A phenylalanine set in a proline-rich loop marks this site on the probable Fe(2+)-trafficking protein of Nitrosomonas eutropha. The binder is a nanobody, numbered sequentially rather than by an antibody scheme. Each effect comes from a computed assessment of a predicted structure, and nothing is measured.

Target: MARNVQCIKLGCEAEGLDFPPYPGELGKRIFENVSREAWGQWIKHQTMLVNEMRLSMADIKARKYLATQMEAYFFGEGAEQPVGYVPPEK

Starting nanobody: EVQLVESGGGVVQPGGSLRLSCAASGFTSSNYVDAWYRQAAGIERELIASIDFLGDTDYVDSVKGRFTISRDNSENTMYLQMNSLRAEDTGLYYCARMDLSTRGESYWGQGTLVTVSS

Structure prediction before any mutation:
């Protein structure tokens, strides 16, 4: 069953996920506001974070970090910088 | 190939208990959210319980305190323990899984019938 959402990340209407990807309010927010395409973009970004920071998906601390990064990726402004990333000084 | 197969449905009296099982096979990733849905006649499927790969769970209010979702990774099987069953719990119960490691593909079982009658 295809459903559309007003995707907050893409800024347009696009095909959404079939059900919430996580329990609770965060999963509901994603289900209502994030398209399948935007989810794919996050997965690519998550892969970069896992590789760059040498995270293990078996590590609960790593999974909590990734969940925080995901929430900021979709809904946050001024999300925290990943460990090891240093932006140019102004 | 991926497959979900439900079992454990049946006829039970109000106040009784049932345990549904969902056997998963063919899945190669470990990043899923698993869920149980139910569908009464003439009504859209309703999400009633979910569990993610961390073991975090959520329930719709109508089943909180009565139903428990769980998973046995050694058997590739998830469960729905249903206690204090009511007539309104009658319906076709589906298990579902979403693969979170890609574009969110979802998979569904065929359903198992639960009838609660006095």
């Amino acid at each position: 069953m295809a459903r559309n959402v007003q995707c907050i990340k893409l800024g347009c209407e696009a095909e959404g996920l079939d059900f919430p990807p996580y329990p609770g309010e965060l999963g509901k927010r994603i289900f209502e506001n994030v398209s399948r395409e935007a989810w794919g973009q996050w997965i690519k970004h998550q892969t970069m974070l896992v590789n760059e920071m040498r995270l293990s998906m078996a590590d609960i601390k790593a999974r909590k970090y990734l969940a925080t990064q995901m929430e900021a990726y979709f809904f946050g402004e001024g999300a925290e910088q990943p460990v090891g990333y240093v932006p140019p000084e102004k | 190939e991926v497959q979900l197969v439900e079992s454990g449905g049946g006829v039970v009296q109000p106040g009784g208990s049932l345990r549904l099982s969902c056997a998963a096979s063919g899945f190669t990733s470990s990043n899923y959210v698993d869920a149980w849905y139910r569908q009464a006649a003439g009504i859209e499927r309703e999400l009633i319980a979910s569990i993610d790969f961390l073991g975090d769970t959520d329930y719709v209010d109508s089943v909180k305190g009565r139903f428990t979702i769980s998973r046995d990774n050694s058997e590739n099987t998830m469960y729905l323990q249903m206690n204090s069953l009511r007539a309104e719990d009658t319906g076709l119960y589906y298990c579902a899984r979403m693969d979170l490691s890609t574009r969110g593909e979802s998979y569904w079982g065929q359903g198992t019938l639960v009838t609660v009658s006095s």

Mutations are made in the parent, the best nanobody so far. Residues belong to the nanobody unless marked as the target's.

## Mutant 1

Assume V33→D + D56→F is introduced. V33 in CDR1 rests on target F19 and P21, and D56 in CDR2 grazes target P23. Is binding predicted to drop?

Result: Yes, it is predicted to drop, and the parent stays. No reliable pose emerges, but burying a charge against nonpolar rings is a plausible cost.

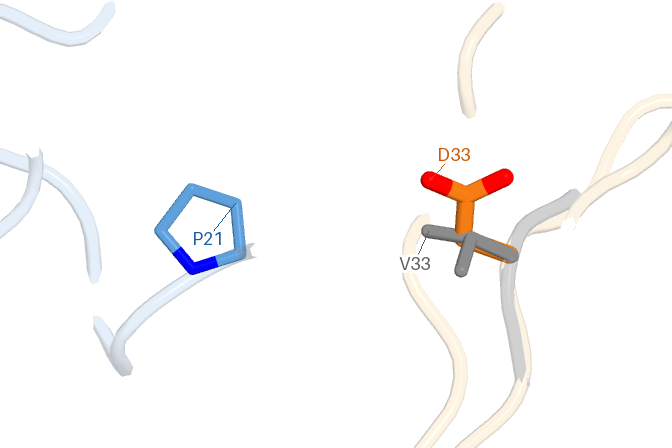
V33→D near target P21, with the old binder overlaid on the new pose (old side chain gray, new orange, target blue). Throughout, dashed lines are the polar contacts of just the one model drawn; the text goes by what most predictions agree on, which may be fewer bonds.

## Mutant 2

V33→D + T102→S alters the same valine and CDR3's T102, which has a backbone hydrogen bond with target W39. Is it beneficial, detrimental or neutral?

Result: Detrimental, by prediction, with an uncertain pose. Both losses share D33, which casts suspicion on it without isolating it.

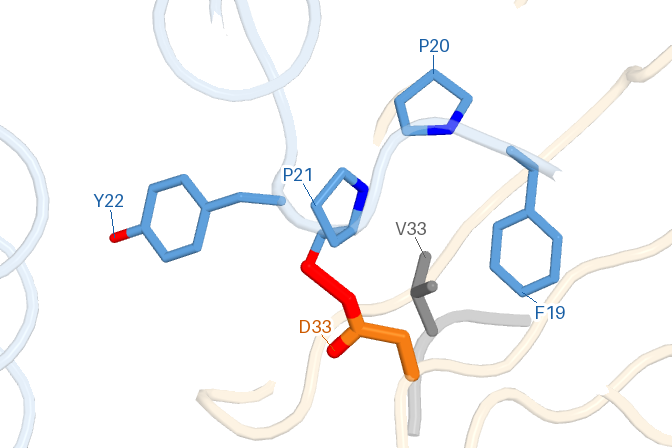
V33→D beside target F19, P20, P21 and Y22.

## Mutant 3

In CDR3, L100 lies against target P21 and W39, with a backbone hydrogen bond to the latter. G104 has one to target R36. Would L100→Q + G104→R bind more strongly or more weakly?

Result: More weakly, as modelled, and its placement is unresolved. Glutamine may suit the rings poorly, and arginine may repel target R36.

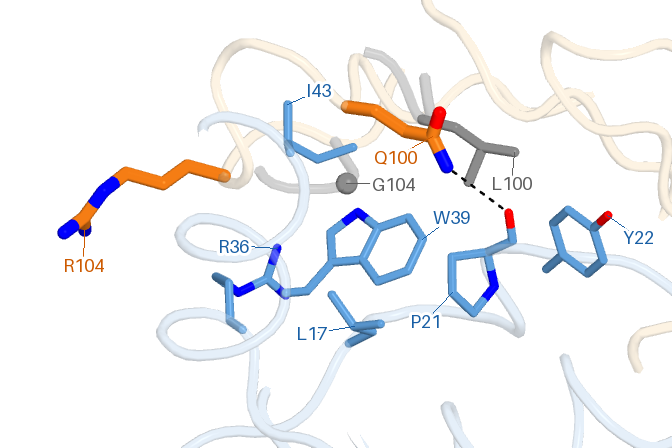
L100→Q + G104→R among target L17, P21, Y22, R36, W39 and I43.

## Mutant 4

D56→G + T102→G removes the side chains of residues that brush target P23 and bond through the backbone to target W39, respectively. Gain, loss or wash?

Result: A predicted wash, so the parent stays. Neither side chain seems essential, though the pose is too doubtful to interpret.

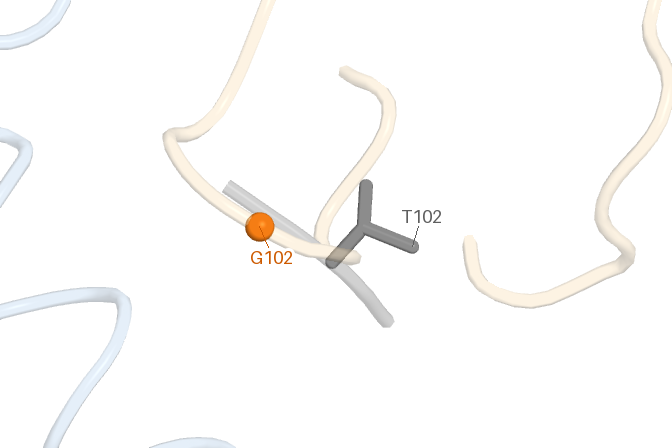
T102→G, with no target residue close enough to draw.

## Mutant 5

In CDR2, F53 contacts target Y22, and both F53 and L54 lean on target R63. Is F53→S + L54→S expected to keep, gain or lose binding?

Result: It is expected to lose binding. No dependable pose is found, but two small serines may offer too little nonpolar surface.

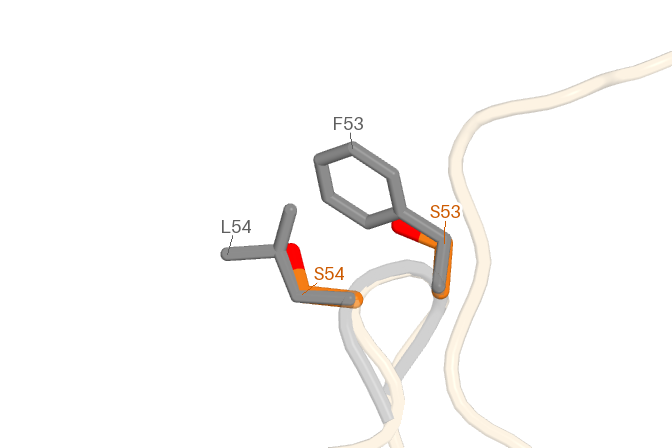
F53→S + L54→S, with the old binder overlaid on the new pose and no target residue within drawing range.

## Mutant 6

Assume D52→F + A96→W is introduced. D52 in CDR2 sits against target P23, and A96 in CDR3 against target F19. Is binding predicted to drop?

Result: No, it is predicted to rise sharply, and this becomes the parent. F52 spans target F19, P21, Y22 and P23, while W96 meets target F19. L47 and S50 also reach target F19 and D56 settles on target P23, as D58 and W108 lose their contacts. Broad aromatic faces probably suit this ring-rich loop, though the credit cannot be divided.

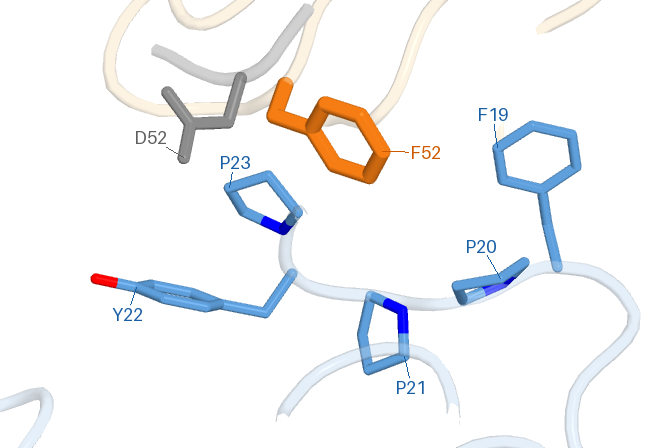
D52→F beside target F19, P20, P21, Y22 and P23.

## Mutant 7

W96 covers target F19, while S106 in CDR3 touches and hydrogen-bonds to target D18. Which label fits W96→I + S106→K: beneficial, detrimental or neutral?

Result: Strongly detrimental in the prediction, with no trustworthy pose. Isoleucine may cover less than tryptophan, and lysine may be too long to replace serine despite its complementary charge.

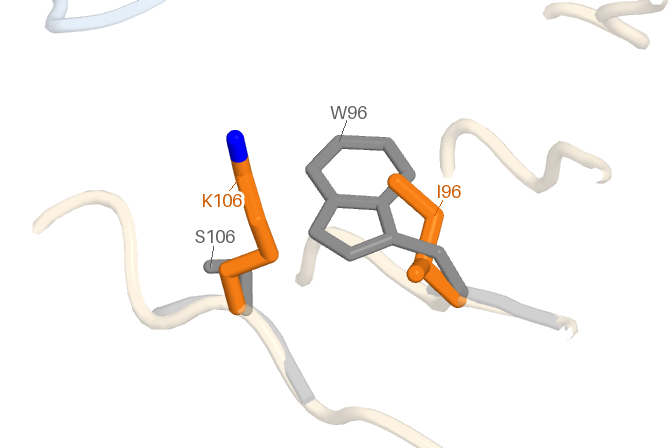
W96→I + S106→K, with the old binder overlaid on the new pose and no target residue near enough to show.

## Mutant 8

F53 now rests on target M57, and D58 in CDR2 has no consistent partner. Would F53→S + D58→A make a stronger or weaker binder?

Result: Stronger, as computed, and both mutations carry forward. Neither new residue holds a steady contact, and M98 leaves target P21, so the contacts do not explain the gain.

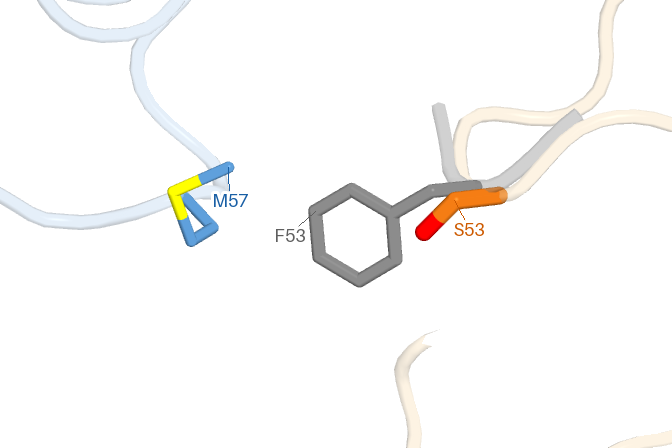
F53→S near target M57.

## Mutant 9

L54 lies along target R63, and E105 in CDR3 skims target R36. Is L54→M + E105→R a gain, a loss or a wash?

Result: A computed wash, leaving the parent unchanged. Both contacts persist, and M98 regains target P21. Methionine seems to substitute adequately for the similarly nonpolar leucine.

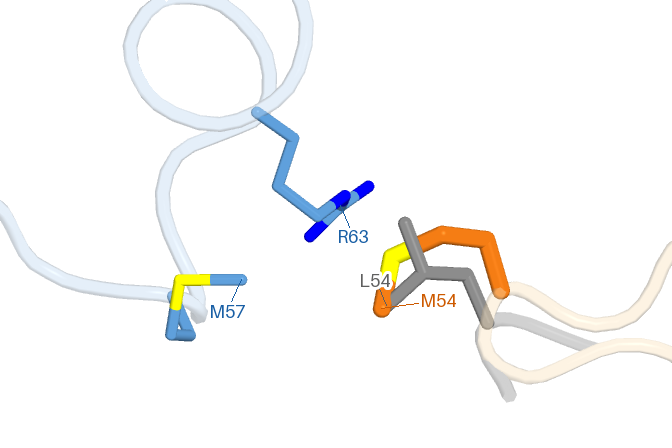
L54→M near target M57 and R63.

## Mutant 10

L54→M + T102→K changes that neighbor of target R63 and a threonine now grazing target W39, G40 and I43. Should we expect it to keep, gain or lose binding?

Result: It is expected to keep binding, and the parent stays. The contacts are unchanged, suggesting room for lysine at this edge.

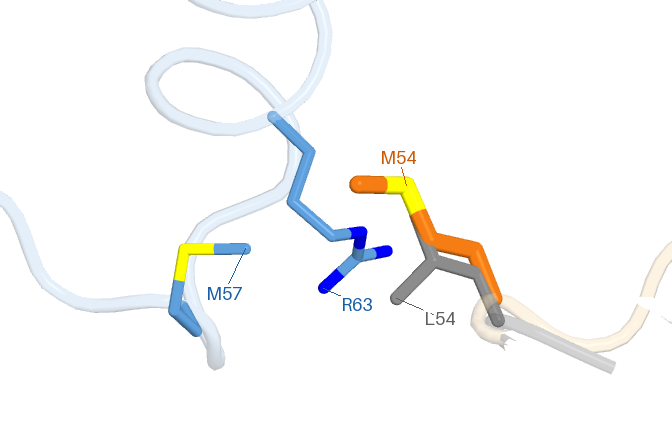
L54→M alongside target M57 and R63.

## Mutant 11

Assume T102→S + R103→A is introduced. T102 brushes target W39, G40 and I43, and R103 in CDR3 has a backbone hydrogen bond with target R36. Is binding predicted to drop?

Result: Yes, a drop is predicted. A103 keeps the bond, while S102 grazes only target W39. The arginine side chain may contribute something beyond that bond, but its effect is not isolated.

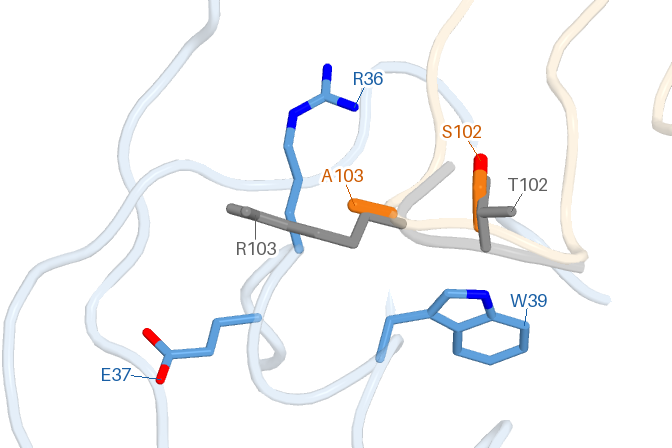
T102→S + R103→A near target R36, E37 and W39.

## Mutant 12

G104 bonds through the backbone to target R36, and S106 hydrogen-bonds to target D18. Is G104→E + S106→Y beneficial, detrimental or neutral?

Result: Severely detrimental, as modelled, with no settled pose. Larger side chains may crowd this stretch, and glutamate may repel target D18.

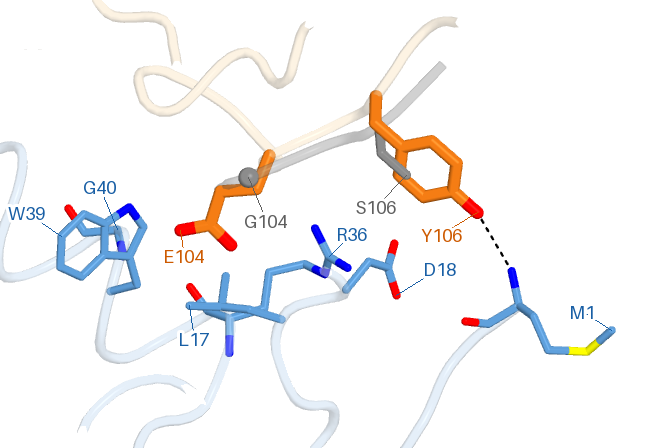
G104→E + S106→Y among target M1, L17, D18, R36, W39 and G40.

## Mutant 13

S30 in CDR1 has no lasting target contact, and L54 leans on target R63. Would S30→D + L54→M give a stronger or weaker binder?

Result: Stronger, by prediction, making it the new parent. M54 keeps target R63, and D30 finds no steady partner. M98 regains target P21 as V33 leaves it, and F52 leaves target F19. The neutral outcomes of other M54 pairs hint at a role for D30, but the contacts offer no clear reason.

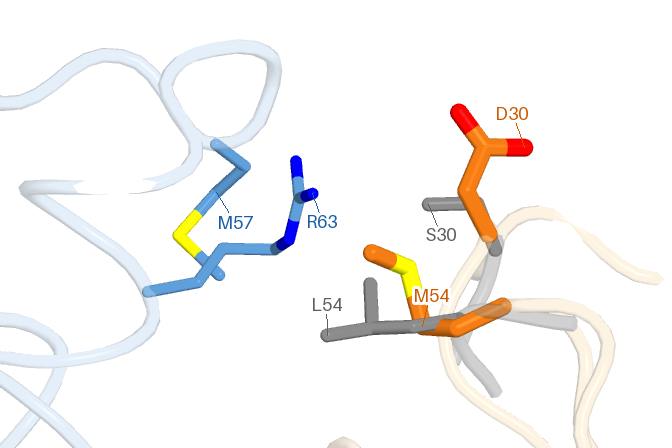
S30→D + L54→M, shown with target M57 and R63.

## Mutant 14

S101 in CDR3 skims target I43, and R103 now lies against target R36 besides making its backbone bond. S101→L + R103→A: gain, loss or wash?

Result: A large predicted loss. L101 grazes target I43 and Q46, N31 reaches target M57, and M54 reaches target P23. A103 retains the bond but loses the packing against target R36, a possible contributor.

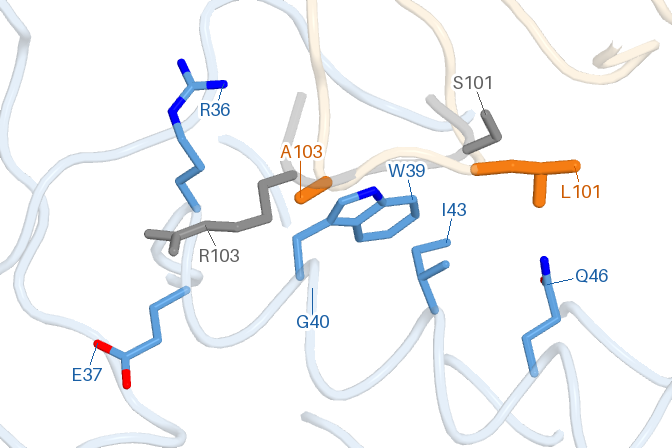
S101→L + R103→A among target R36, E37, W39, G40, I43 and Q46.

## Mutant 15

T102 has a backbone bond with target W39, and R103 both bonds to and rests on target R36. Is T102→L + R103→G expected to keep, gain or lose binding?

Result: It is expected to lose binding. Both bonds disappear: L102 has no stable contact, and G103 only brushes target L17, R36 and W39. Glycine's flexibility may loosen the loop.

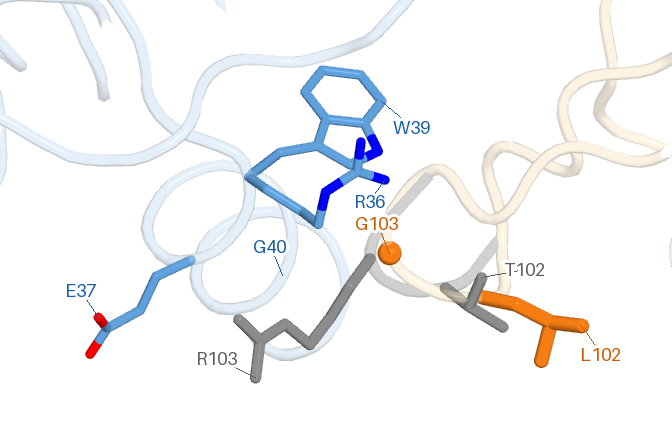
T102→L + R103→G near target R36, E37, W39 and G40.

## Mutant 16

Assume W96→L + T102→M is introduced, where W96 covers target F19 and T102 bonds through the backbone to target W39. Is binding predicted to drop?

Result: Yes, it is predicted to fall steeply. L96 still meets target F19, while M102 loses the bond and skims target W39, G40 and I43. F52, M98 and S106 add contacts with target F19, L17 and D18, respectively. As in mutant 7, an aliphatic side chain may be a poor substitute for tryptophan's flat face.

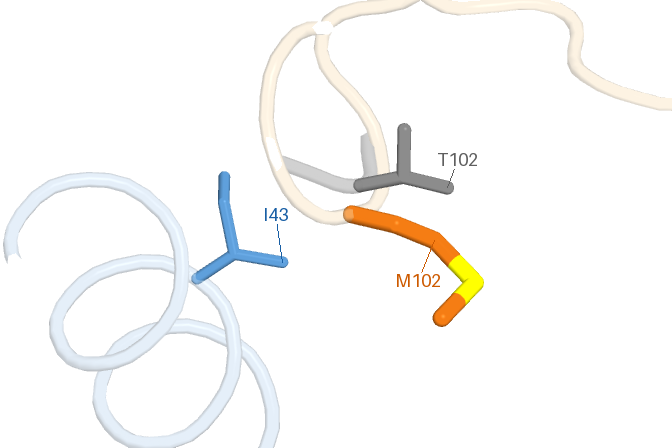
T102→M near target I43.

## Mutant 17

M54 rests on target R63, and R103 lies against target R36, with a backbone bond to it. Is M54→N + R103→D beneficial, detrimental or neutral?

Result: Highly detrimental, as computed, so the parent stays. N54 keeps its contact, but D103 keeps only the bond. M98 leaves target P21, and S106 loses its bond to target D18. A negative charge near target E37 may unsettle CDR3.

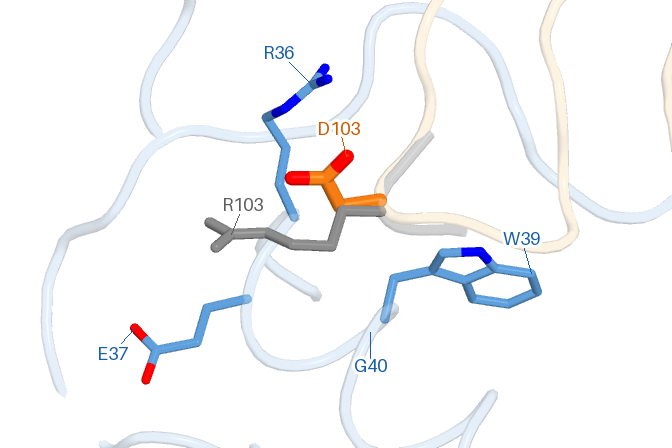
R103→D near target R36, E37, W39 and G40.

## What the predictions favor

The best design is mutant 13, predicted to bind far better than the start. It carries S30→D + D52→F + F53→S + L54→M + D58→A + A96→W.

Final nanobody: EVQLVESGGGVVQPGGSLRLSCAASGFTSDNYVDAWYRQAAGIERELIASIFSMGDTAYVDSVKGRFTISRDNSENTMYLQMNSLRAEDTGLYYCWRMDLSTRGESYWGQGTLVTVSS

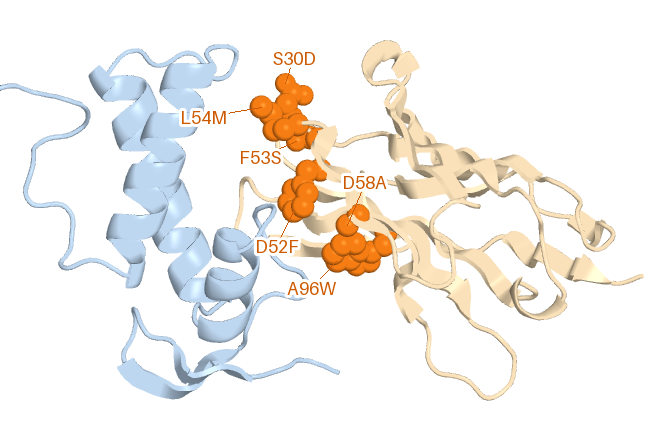
The final complex, with the target pale blue, the binder pale orange and side chains that differ from the start as orange spheres.

The predictions favor a largely nonpolar surface around the target loop from F19 to P23. Aromatic F52 and W96 together bring the largest gain, with V33, L47, M98 and L100 completing the cover. Position 54 accepts leucine or methionine against target R63.

They also favor a CDR3 that makes backbone hydrogen bonds to target W39 through positions 100 and 102, and to target R36 through 103 and 104. Position 102 tolerates some variety, while the preferred designs keep arginine at 103, glycine at 104 and serine at 106 for target D18.

Since all mutations come in pairs, the cautions are inferences: avoid a negative charge at 33, a polar side chain at 100, a smaller aliphatic residue in place of W96, removal of R103, and bulk at 104 or 106.